# Reading a nanobody interface on Protein S100, one mutation at a time

The target is Protein S100 from the fish *Gouania willdenowi*.

Target sequence: MCDPCQGISETTLAIGLLYKVFHQYAASDDDKEHLSKSEVKTLLTSEIPCLFKDQNDAADQIFSDLDQNGDQKLDFPEFMTLVASLGVIFHEIFHEIEENHNENNEH

Starting nanobody, numbered sequentially along the chain: QVQLQESGGGLVQAGGSLRLSCAASGNLLSLFNMGWYRQAPGKEREFVAAIMIVGLARYADSVKGRFTISRDNAKNTVYLQMNSLKPEDTAVYYCASGWGSYWGQGTQVTVSS

This is the structural model for those sequences.
């Protein structure tokens, strides 16, 4: 199959990696198109340990918030909602780091 | 730890409007999903509205079309715009995060007929 994109951009690579990660963790059981609660928890602790180490309760609650149709599984669109939410969290963390740096410089 | 501070409650006539605010601070994972609950005297606390950090919102059926939840992530503040208020909306309104582990002190909303 031909790749229609010449020169893969960083954004395209990031999206492709997210697709790959979703399916790698979803493949651990019979339903390869959805993530179970345990697969989501494993994904978060393995891929983002800086936020999710020892945060099992947070992972459970995040799963519940994202499972909008109540089927006890996350499809790929719901996974991408998780990714977007984590992106916002990391954006706020980086902004706080920048504010602390600026405060130190003003002294 | 998470700290929550509500404001904007008060007395309003039926059909009127109020806007509640909730300033939050603390662990960003605990702010993943923030919301409003309410409790009238002698009743159980009930869900009103919630909004994820990404901006997706959900509402109790009793307030759909009348209430709008929003958030400003730069200020860690969540808002509840309450329109077309009814006497049955009278309650103490609580801001919550951390899946109910963290609650504000509450703000009184009174809707007179």
């Amino acid at each position: 199959m031909c790749d229609p994109c010449q020169g893969i951009s960083e954004t395209t690579l990031a999206i492709g990696l997210l697709y790959k990660v979703f399916h790698q963790y979803a493949a651990s059981d019979d339903d390869k198109e959805h993530l179970s609660k345990s697969e989501v928890k494993t994904l978060l602790t393995s891929e983002i340990p800086c936020l999710f180490k020892d945060q099992n309760d947070a992972a459970d609650q995040i799963f519940s918030d994202l499972d909008q149709n109540g089927d006890q599984k996350l499809d790929f669109p719901e996974f991408m909602t998780l990714v977007a939410s984590l992106g916002v969290i990391f954006h706020e963390i980086f902004h706080e780091i920048e504010e602390n740096h600026n405060e130190n410089n003003e002294h | 730890q998470v700290q929550l501070q509500e404001s904007g409650g008060g007395l309003v006539q039926a059909g009127g409007s109020l806007r509640l605010s909730c300033a939050a601070s603390g662990n960003l994972l605990s702010l993943f999903n923030m919301g409003w609950y309410r409790q009238a005297p002698g009743k159980e606390r009930e869900f009103v509205a919630a909004i994820m950090i990404v901006g997706l919102a959900r509402y109790a059926d009793s307030v759909k079309g009348r209430f709008t939840i929003s958030r400003d992530n730069a200020k860690n503040t969540v808002y509840l715009q309450m329109n077309s208020l009814k006497p049955e909306d009278t309650a103490v309104y609580y801001c919550a995060s951390g899946w109910g582990s963290y609650w504000g002190q509450g703000t009184q909303v009174t809707v007179s007929s």

The structures and outcomes below are all computed, each effect being read from how a structure prediction model scores the interface, and whether any of these designs really binds is unknown.

## 1. N33R

Trial 1 makes N33R in the first binding loop (CDR1), using the starting design as the template. Its predicted effect on target engagement: reduced relative to the template, which stays in place. In the template, the binder's Asn33 packs against the target's Asp65 and hydrogen-bonds to it. The model finds no clear placement for Arg33. Opposite charges should attract here, so the likelier problem is size: arginine is much longer than the compact asparagine it replaces.

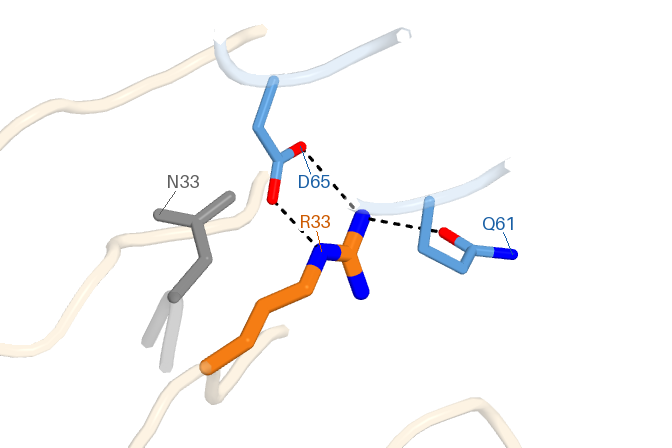
N33R in close-up, with the old side chain in gray, the new one in orange, and the target's Gln61 and Asp65 in blue. Throughout, dashed lines are the polar contacts of just the one model drawn; the text follows the consensus of the predictions, so the two can differ.

## 2. L28I, N33R

Trial 2 pairs N33R with L28I, also in CDR1. By the model's reckoning, the double variant is a weaker binder than the template, which is kept. Leu28 of the binder rests on the target's Ile89 and Glu92, while Asn33 holds Asp65. Neither Ile28 nor Arg33 settles into a trustworthy position. N33R also lowers the prediction when made alone, so it may account for the loss here, and the effect of L28I cannot be separated out.

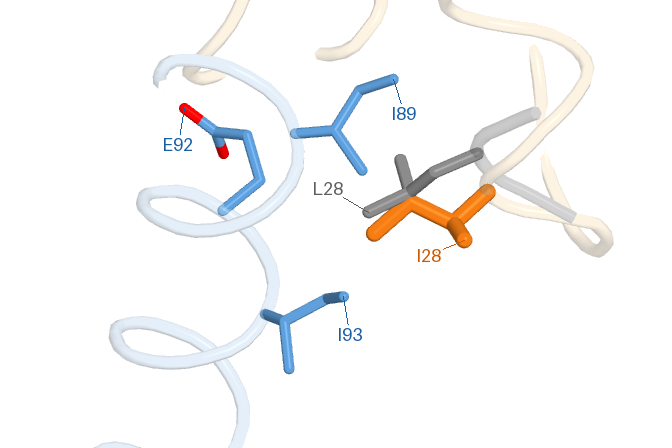
L28I, laid onto the earlier design's pose, near the target's Ile89, Glu92 and Ile93.

## 3. L28F, M52Y

Trial 3 combines L28F in CDR1 with M52Y in the second binding loop (CDR2). For binding to the target, the pair is predicted to be very harmful, and the template does not change. Before the mutations, Leu28 packs on Ile89 and Glu92 of the target, and Met52 packs on Asp65 and Leu66. Afterwards the model is unsure where either new side chain goes. Both mutations swap a flexible aliphatic chain for a bulky, rigid ring, which may be hard to fit, though the trial cannot say which one costs more.

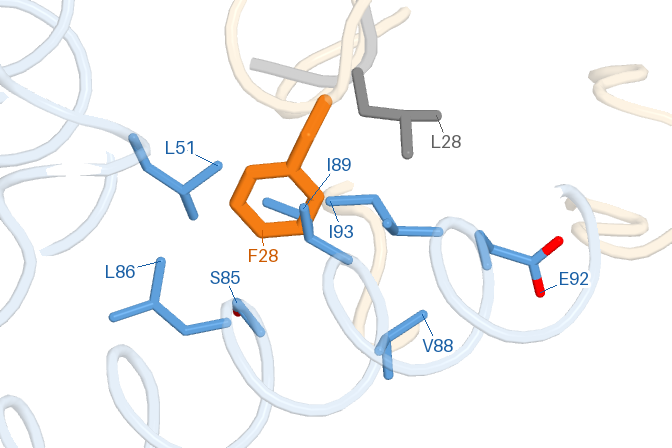
L28F, laid onto the earlier design's pose, with the target's Leu51, Ser85, Leu86, Val88, Ile89, Glu92 and Ile93.

## 4. F32P, N33Q

Trial 4 changes two neighbors in CDR1, F32P and N33Q. The double change is predicted to hurt binding badly, so the template carries on. Phe32 of the binder covers the target's Ile62, Asp65, Leu66 and Ser85, and Asn33 packs on and hydrogen-bonds to Asp65. Neither replacement has a dependable modelled position. Proline gives up the large aromatic surface and stiffens the loop, which plausibly disturbs the contacts around it. Glutamine keeps asparagine's amide on a longer chain, but its own share of the loss is unknown.

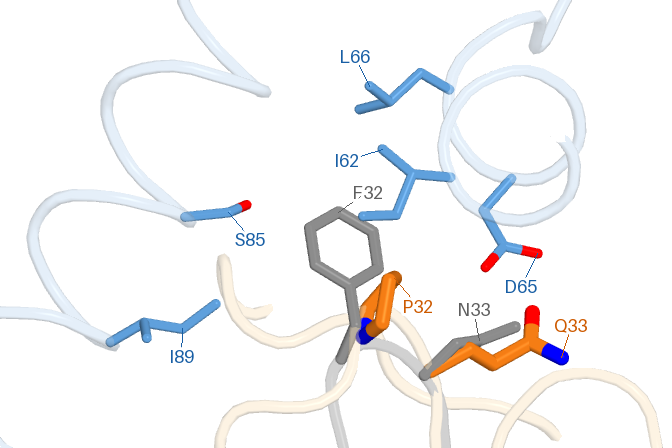
F32P and N33Q, laid onto the earlier design's pose, with the target's Ile62, Asp65, Leu66, Ser85 and Ile89.

## 5. N33V

Trial 5 makes the single mutation N33V. Its predicted effect on target engagement: strongly reduced relative to the template, which remains the starting design. Asn33 has both packing and a hydrogen bond with the target's Asp65, and Val33 has no reliable placement in the model. Valine is close to asparagine in size, but its side chain cannot hydrogen-bond. The likely cost is therefore polarity, with a greasy group left facing a charged aspartate.

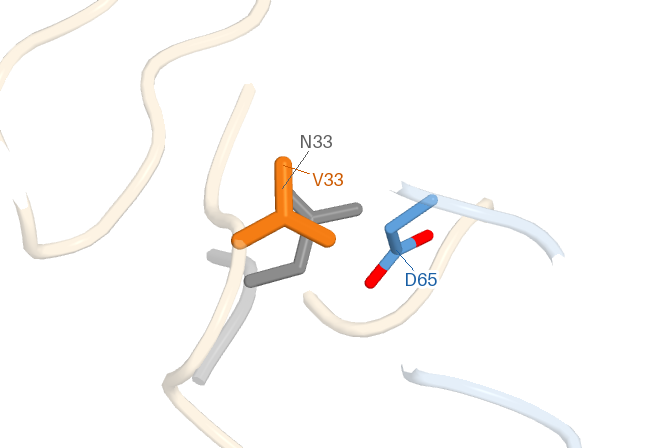
N33V in close-up beside the target's Asp65.

## 6. L28E, N33D

Trial 6 puts two acids into CDR1, L28E and N33D. By the model's reckoning, this variant is a weaker binder than the template, which is retained. Leu28 had packed on the target's Ile89 and Glu92, and Asn33 had packed on and hydrogen-bonded to Asp65. The model gives no firm position for either acid. Charge offers a simple explanation: each mutation brings a negative group toward a part of the target that is already negative. The two contributions cannot be told apart.

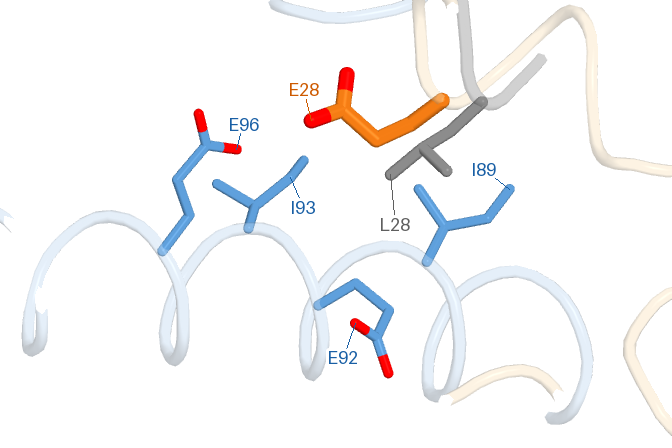
L28E in close-up, with the target's Ile89, Glu92, Ile93 and Glu96.

## 7. L28R, S30L

Trial 7 makes L28R and S30L, both in CDR1. For binding to the target, the pair is predicted to be beneficial, and the variant becomes the new template. Where Leu28 touched Ile89 and Glu92, Arg28 packs on Ile89 and Ile93 and forms a salt bridge with the target's Glu96. Ser30 had no lasting contact; Leu30 packs on Ala58 and Gln61, and its backbone hydrogen-bonds to Gln61. The binder's Asn27 also gains a hydrogen bond to Gln55. A positive charge among acids and a greasy side chain on Ala58 both make chemical sense, but the gain belongs to the pair.

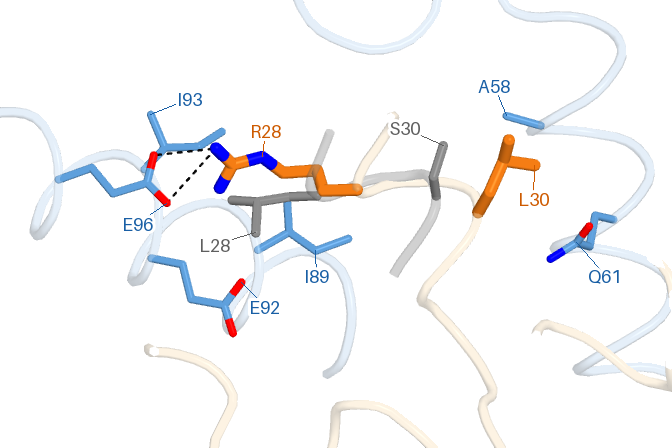
L28R and S30L in close-up, with the target's Ala58, Gln61, Ile89, Glu92, Ile93 and Glu96.

## 8. L56I, S101L

Trial 8 joins L56I in CDR2 with S101L in the third binding loop (CDR3). This double change is predicted to hurt binding, and the trial 7 design stays as the template. Leu56 only grazes the target's Thr81, and Ile56 loses even that. Ser101 makes slight contact with Gln61, whereas Leu101 packs on it properly. Meanwhile, the backbone hydrogen bond from the binder's Leu30 to Gln61 disappears. Greasy packing on a polar glutamine may be poor payment for that bond.

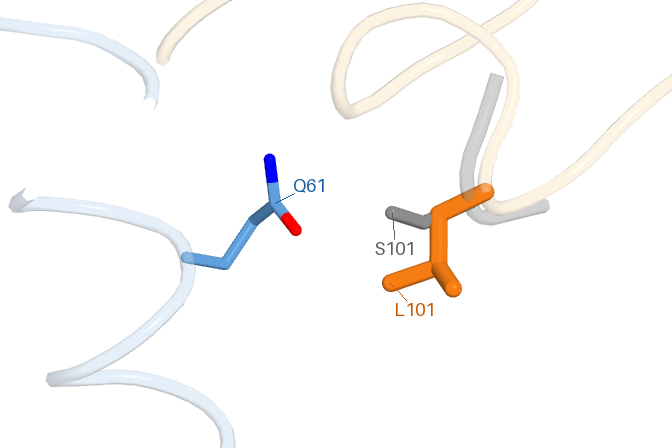
S101L in close-up beside the target's Gln61.

## 9. L30N, Y102L

Trial 9 tests L30N in CDR1 together with Y102L in CDR3. Its predicted effect on target engagement: strongly reduced relative to the template, which is unchanged. Leu30 packs on the target's Ala58 and Gln61 and adds a backbone hydrogen bond to Gln61, while Tyr102 has only a glancing contact with Gln61. Neither new residue is placed with confidence. Asparagine is polar and a poor match for Ala58, so L30N may carry much of the loss, but Y102L was never tried separately.

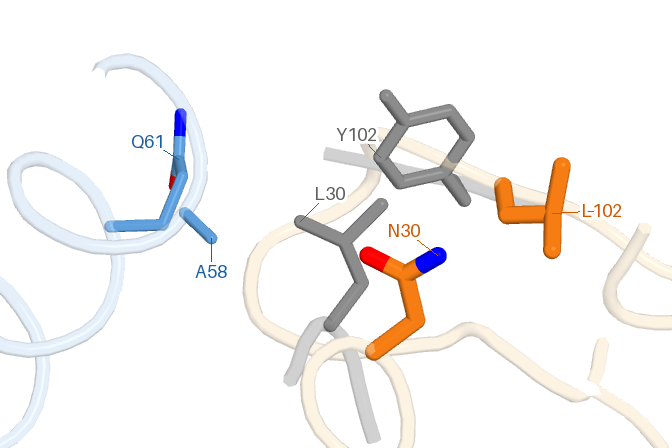
L30N and Y102L in close-up, with the target's Ala58 and Gln61.

## 10. W99H

Trial 10 makes one mutation in CDR3, W99H. By the model's reckoning, the variant is a stronger binder than the template, and it takes over that role. In the trial 7 design, Trp99 has only slight contact with the target's Ser64 and Asp65. His99 packs on Ser64, and its side chain hydrogen-bonds to both the Ser64 backbone and Asp65. A smaller, more polar ring probably suits this hydrophilic spot better than tryptophan's large, mostly greasy one.

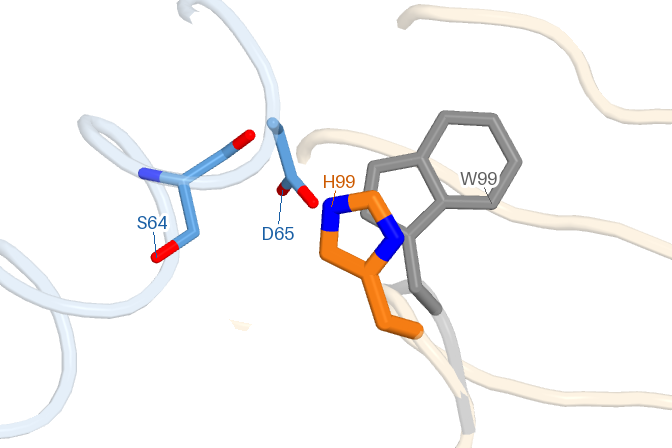
W99H in close-up, with the target's Ser64 and Asp65.

## 11. L29I, L30G

Trial 11 alters adjacent CDR1 residues, L29I and L30G. For binding to the target, the pair is predicted to be very harmful, and the trial 10 design remains the template. Leu29 packs on the target's Phe52, Gln55 and Ala58; Leu30 packs on Ala58, with its backbone hydrogen-bonded to Gln61. The model is not sure of either replacement's position. Glycine has no side chain to cover Ala58, which probably contributes, while the effect of the subtler L29I stays hidden.

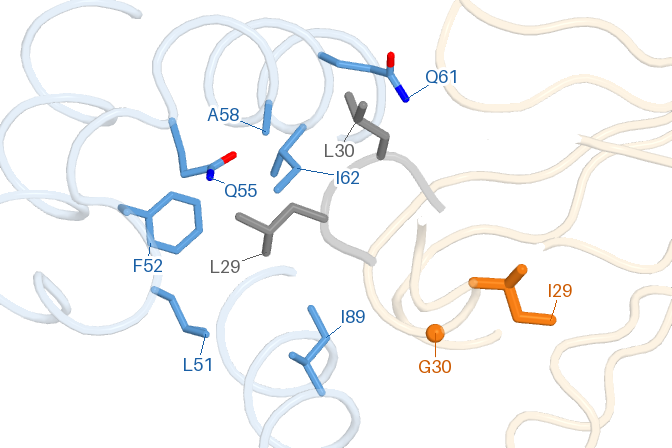
L29I and L30G, laid onto the earlier design's pose, with the target's Leu51, Phe52, Gln55, Ala58, Gln61, Ile62 and Ile89.

## 12. F32I, L56I

Trial 12 brings together F32I in CDR1 and L56I in CDR2. The double change is predicted to help binding, and this variant becomes the template. Phe32 packs on the target's Ile62, Asp65, Leu66 and Ser85. Ile32 keeps Ile62 and Ser85, drops Asp65 and Leu66, and picks up Ile89. The binder's Met52 also loses its packing on Leu66. At position 56, the faint touch on Thr81 is the same before and after. Isoleucine's compact, branched shape may nestle better between the target's isoleucines, but no trial separates F32I from L56I.

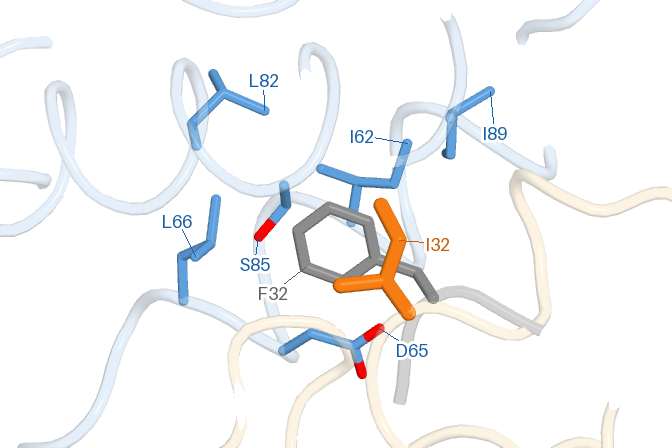
F32I in close-up, with the target's Ile62, Asp65, Leu66, Leu82, Ser85 and Ile89.

## 13. V54Y, S101G

Trial 13 makes V54Y in CDR2 and S101G in CDR3. Its predicted effect on target engagement: reduced relative to the template, which is still the trial 12 design. Val54 packs on the target's Ala84 and Ser85. Tyr54 keeps both and adds Thr81, while Gly101 has the same slight contact with Gln61 that Ser101 had. Nothing in these contacts explains the drop. It is a useful reminder that a larger footprint need not mean a better prediction.

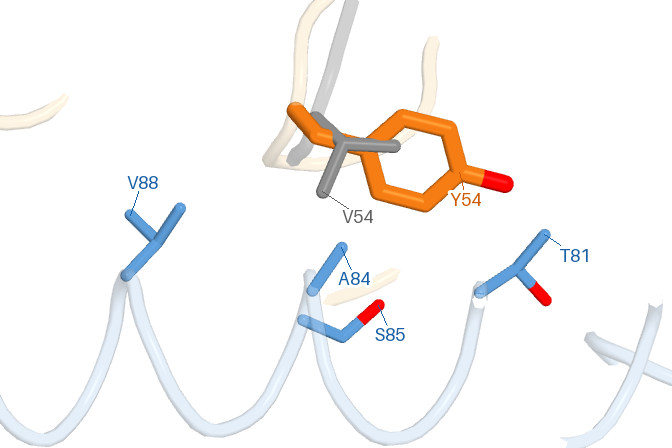
V54Y in close-up, with the target's Thr81, Ala84, Ser85 and Val88.

## 14. G98S

Trial 14 makes G98S in CDR3. By the model's reckoning, this variant is a weaker binder than the template, which holds its place. Gly98 lightly touches the target's Gln61 and Asp65; Ser98 packs on Gln61. Around it, His99 gains packing on Asp65 and Ser101 gains a hydrogen bond to Gln61, but Leu30's backbone and Ser97 each lose one to that same glutamine. The likely cost is this net loss of hydrogen bonding, set off by adding a side chain where there was none.

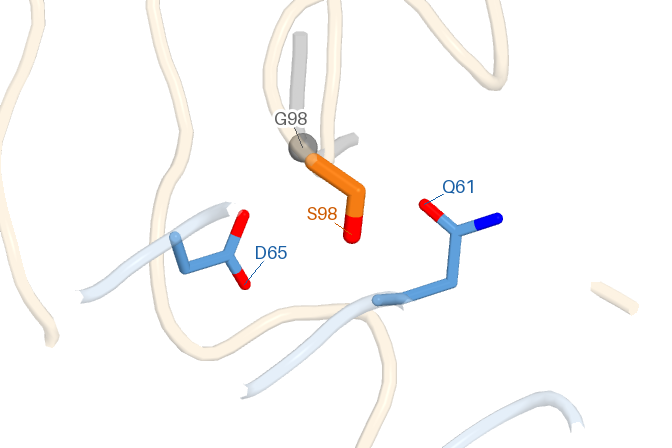
G98S in close-up, with the target's Gln61 and Asp65.

## 15. L30I, H99Y

Trial 15 pairs L30I in CDR1 with H99Y in CDR3. For binding to the target, the combination is predicted to be very harmful, so the template is not replaced. Ile30 still packs on Ala58 but loses both its packing on Gln61 and its backbone hydrogen bond there. Tyr99 packs on Ser64 without His99's hydrogen bond to the Ser64 backbone. Elsewhere, Met52 gains packing on Thr81, and Ser101 gains a hydrogen bond to Gln61 as Ser97 loses one. The lost polar contacts are a reasonable explanation, shared between the two mutations.

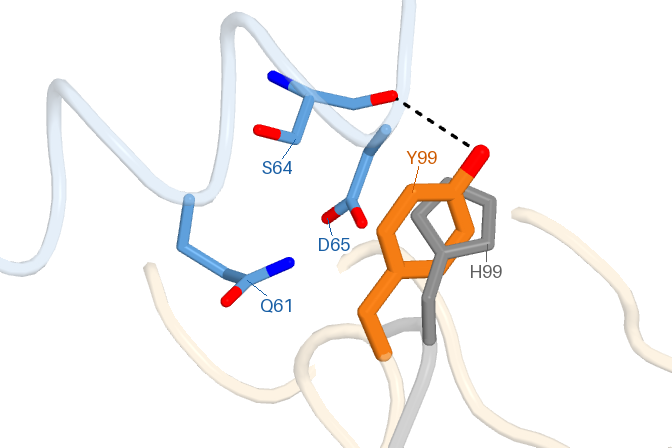
H99Y in close-up, with the target's Gln61, Ser64 and Asp65.

## 16. N27E, G98L

Trial 16 combines N27E in CDR1 with G98L in CDR3. The double change is predicted to hurt binding severely, and the trial 12 design stays in front. Asn27 hydrogen-bonds to the target's Gln55, and Gly98 lightly touches Gln61 and Asp65. Neither Glu27 nor Leu98 gets a clear modelled position. Leucine puts far more bulk at a position where glycine had none, which may be part of the trouble, but the two effects remain tangled.

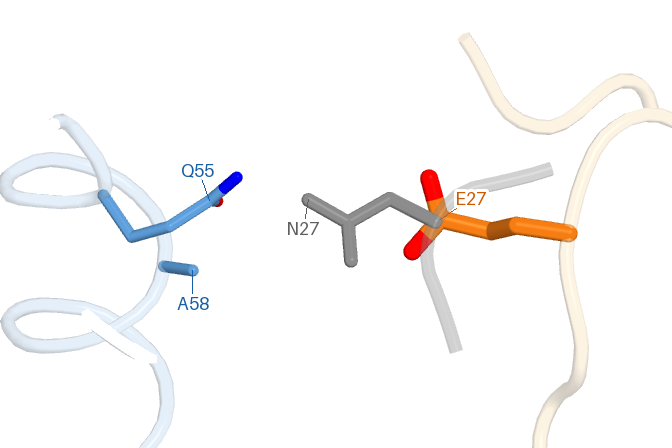
N27E, laid onto the earlier design's pose, with the target's Gln55 and Ala58.

## The final design

The best design overall is the one from trial 12, which carries L28R, S30L, F32I, L56I and W99H. It is predicted to bind far better than the starting nanobody, with moderate confidence in the modelled interface.

Final sequence: QVQLQESGGGLVQAGGSLRLSCAASGNRLLLINMGWYRQAPGKEREFVAAIMIVGIARYADSVKGRFTISRDNAKNTVYLQMNSLKPEDTAVYYCASGHGSYWGQGTQVTVSS

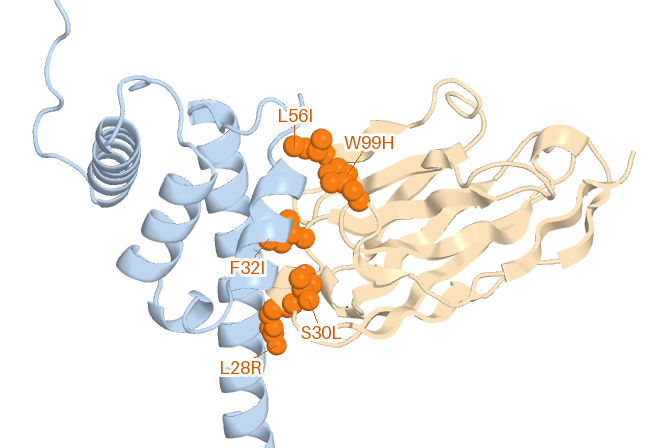
The whole final complex, with the target in pale blue, the binder in pale orange, and the side chains that differ from the start as orange spheres.

## What this target wants from a binder

The predictions favor a CDR1 that does most of the gripping. Position 28 sits by Ile89 and the acidic Glu92 and Glu96, and the one change there found in an improved design is arginine, which can pack and pair its charge; the versions with isoleucine, phenylalanine or glutamate all fell, each alongside a second mutation. Leucines at 29 and 30 cover the greasy surface around Phe52 and Ala58. Replacing Leu30 with asparagine, glycine or isoleucine always accompanied a large predicted loss, though never as a lone mutation. At 32, a compact aliphatic residue facing Ile62 and Ile89 appears in the best design, with its credit shared with L56I.

Position 33 faces Asp65 and seems to want something small, neutral and polar. Asparagine outlasted arginine and valine in single tests, and glutamine and aspartate in paired ones.

In CDR2, Ile53 and Val54 lie over Ser85 and its neighbors, and the wider reach of tyrosine at 54 came with no predicted gain. In CDR3, a histidine at 99 suits the polar patch at Ser64 and Asp65 better than tryptophan, and probably better than tyrosine. Glycine at 98 looks worth keeping, since even serine lowered the prediction.

The things to avoid, then, are added negative charge near the target's acids, bulk in tight spots, and any change that disturbs the hydrogen bonds to Gln61.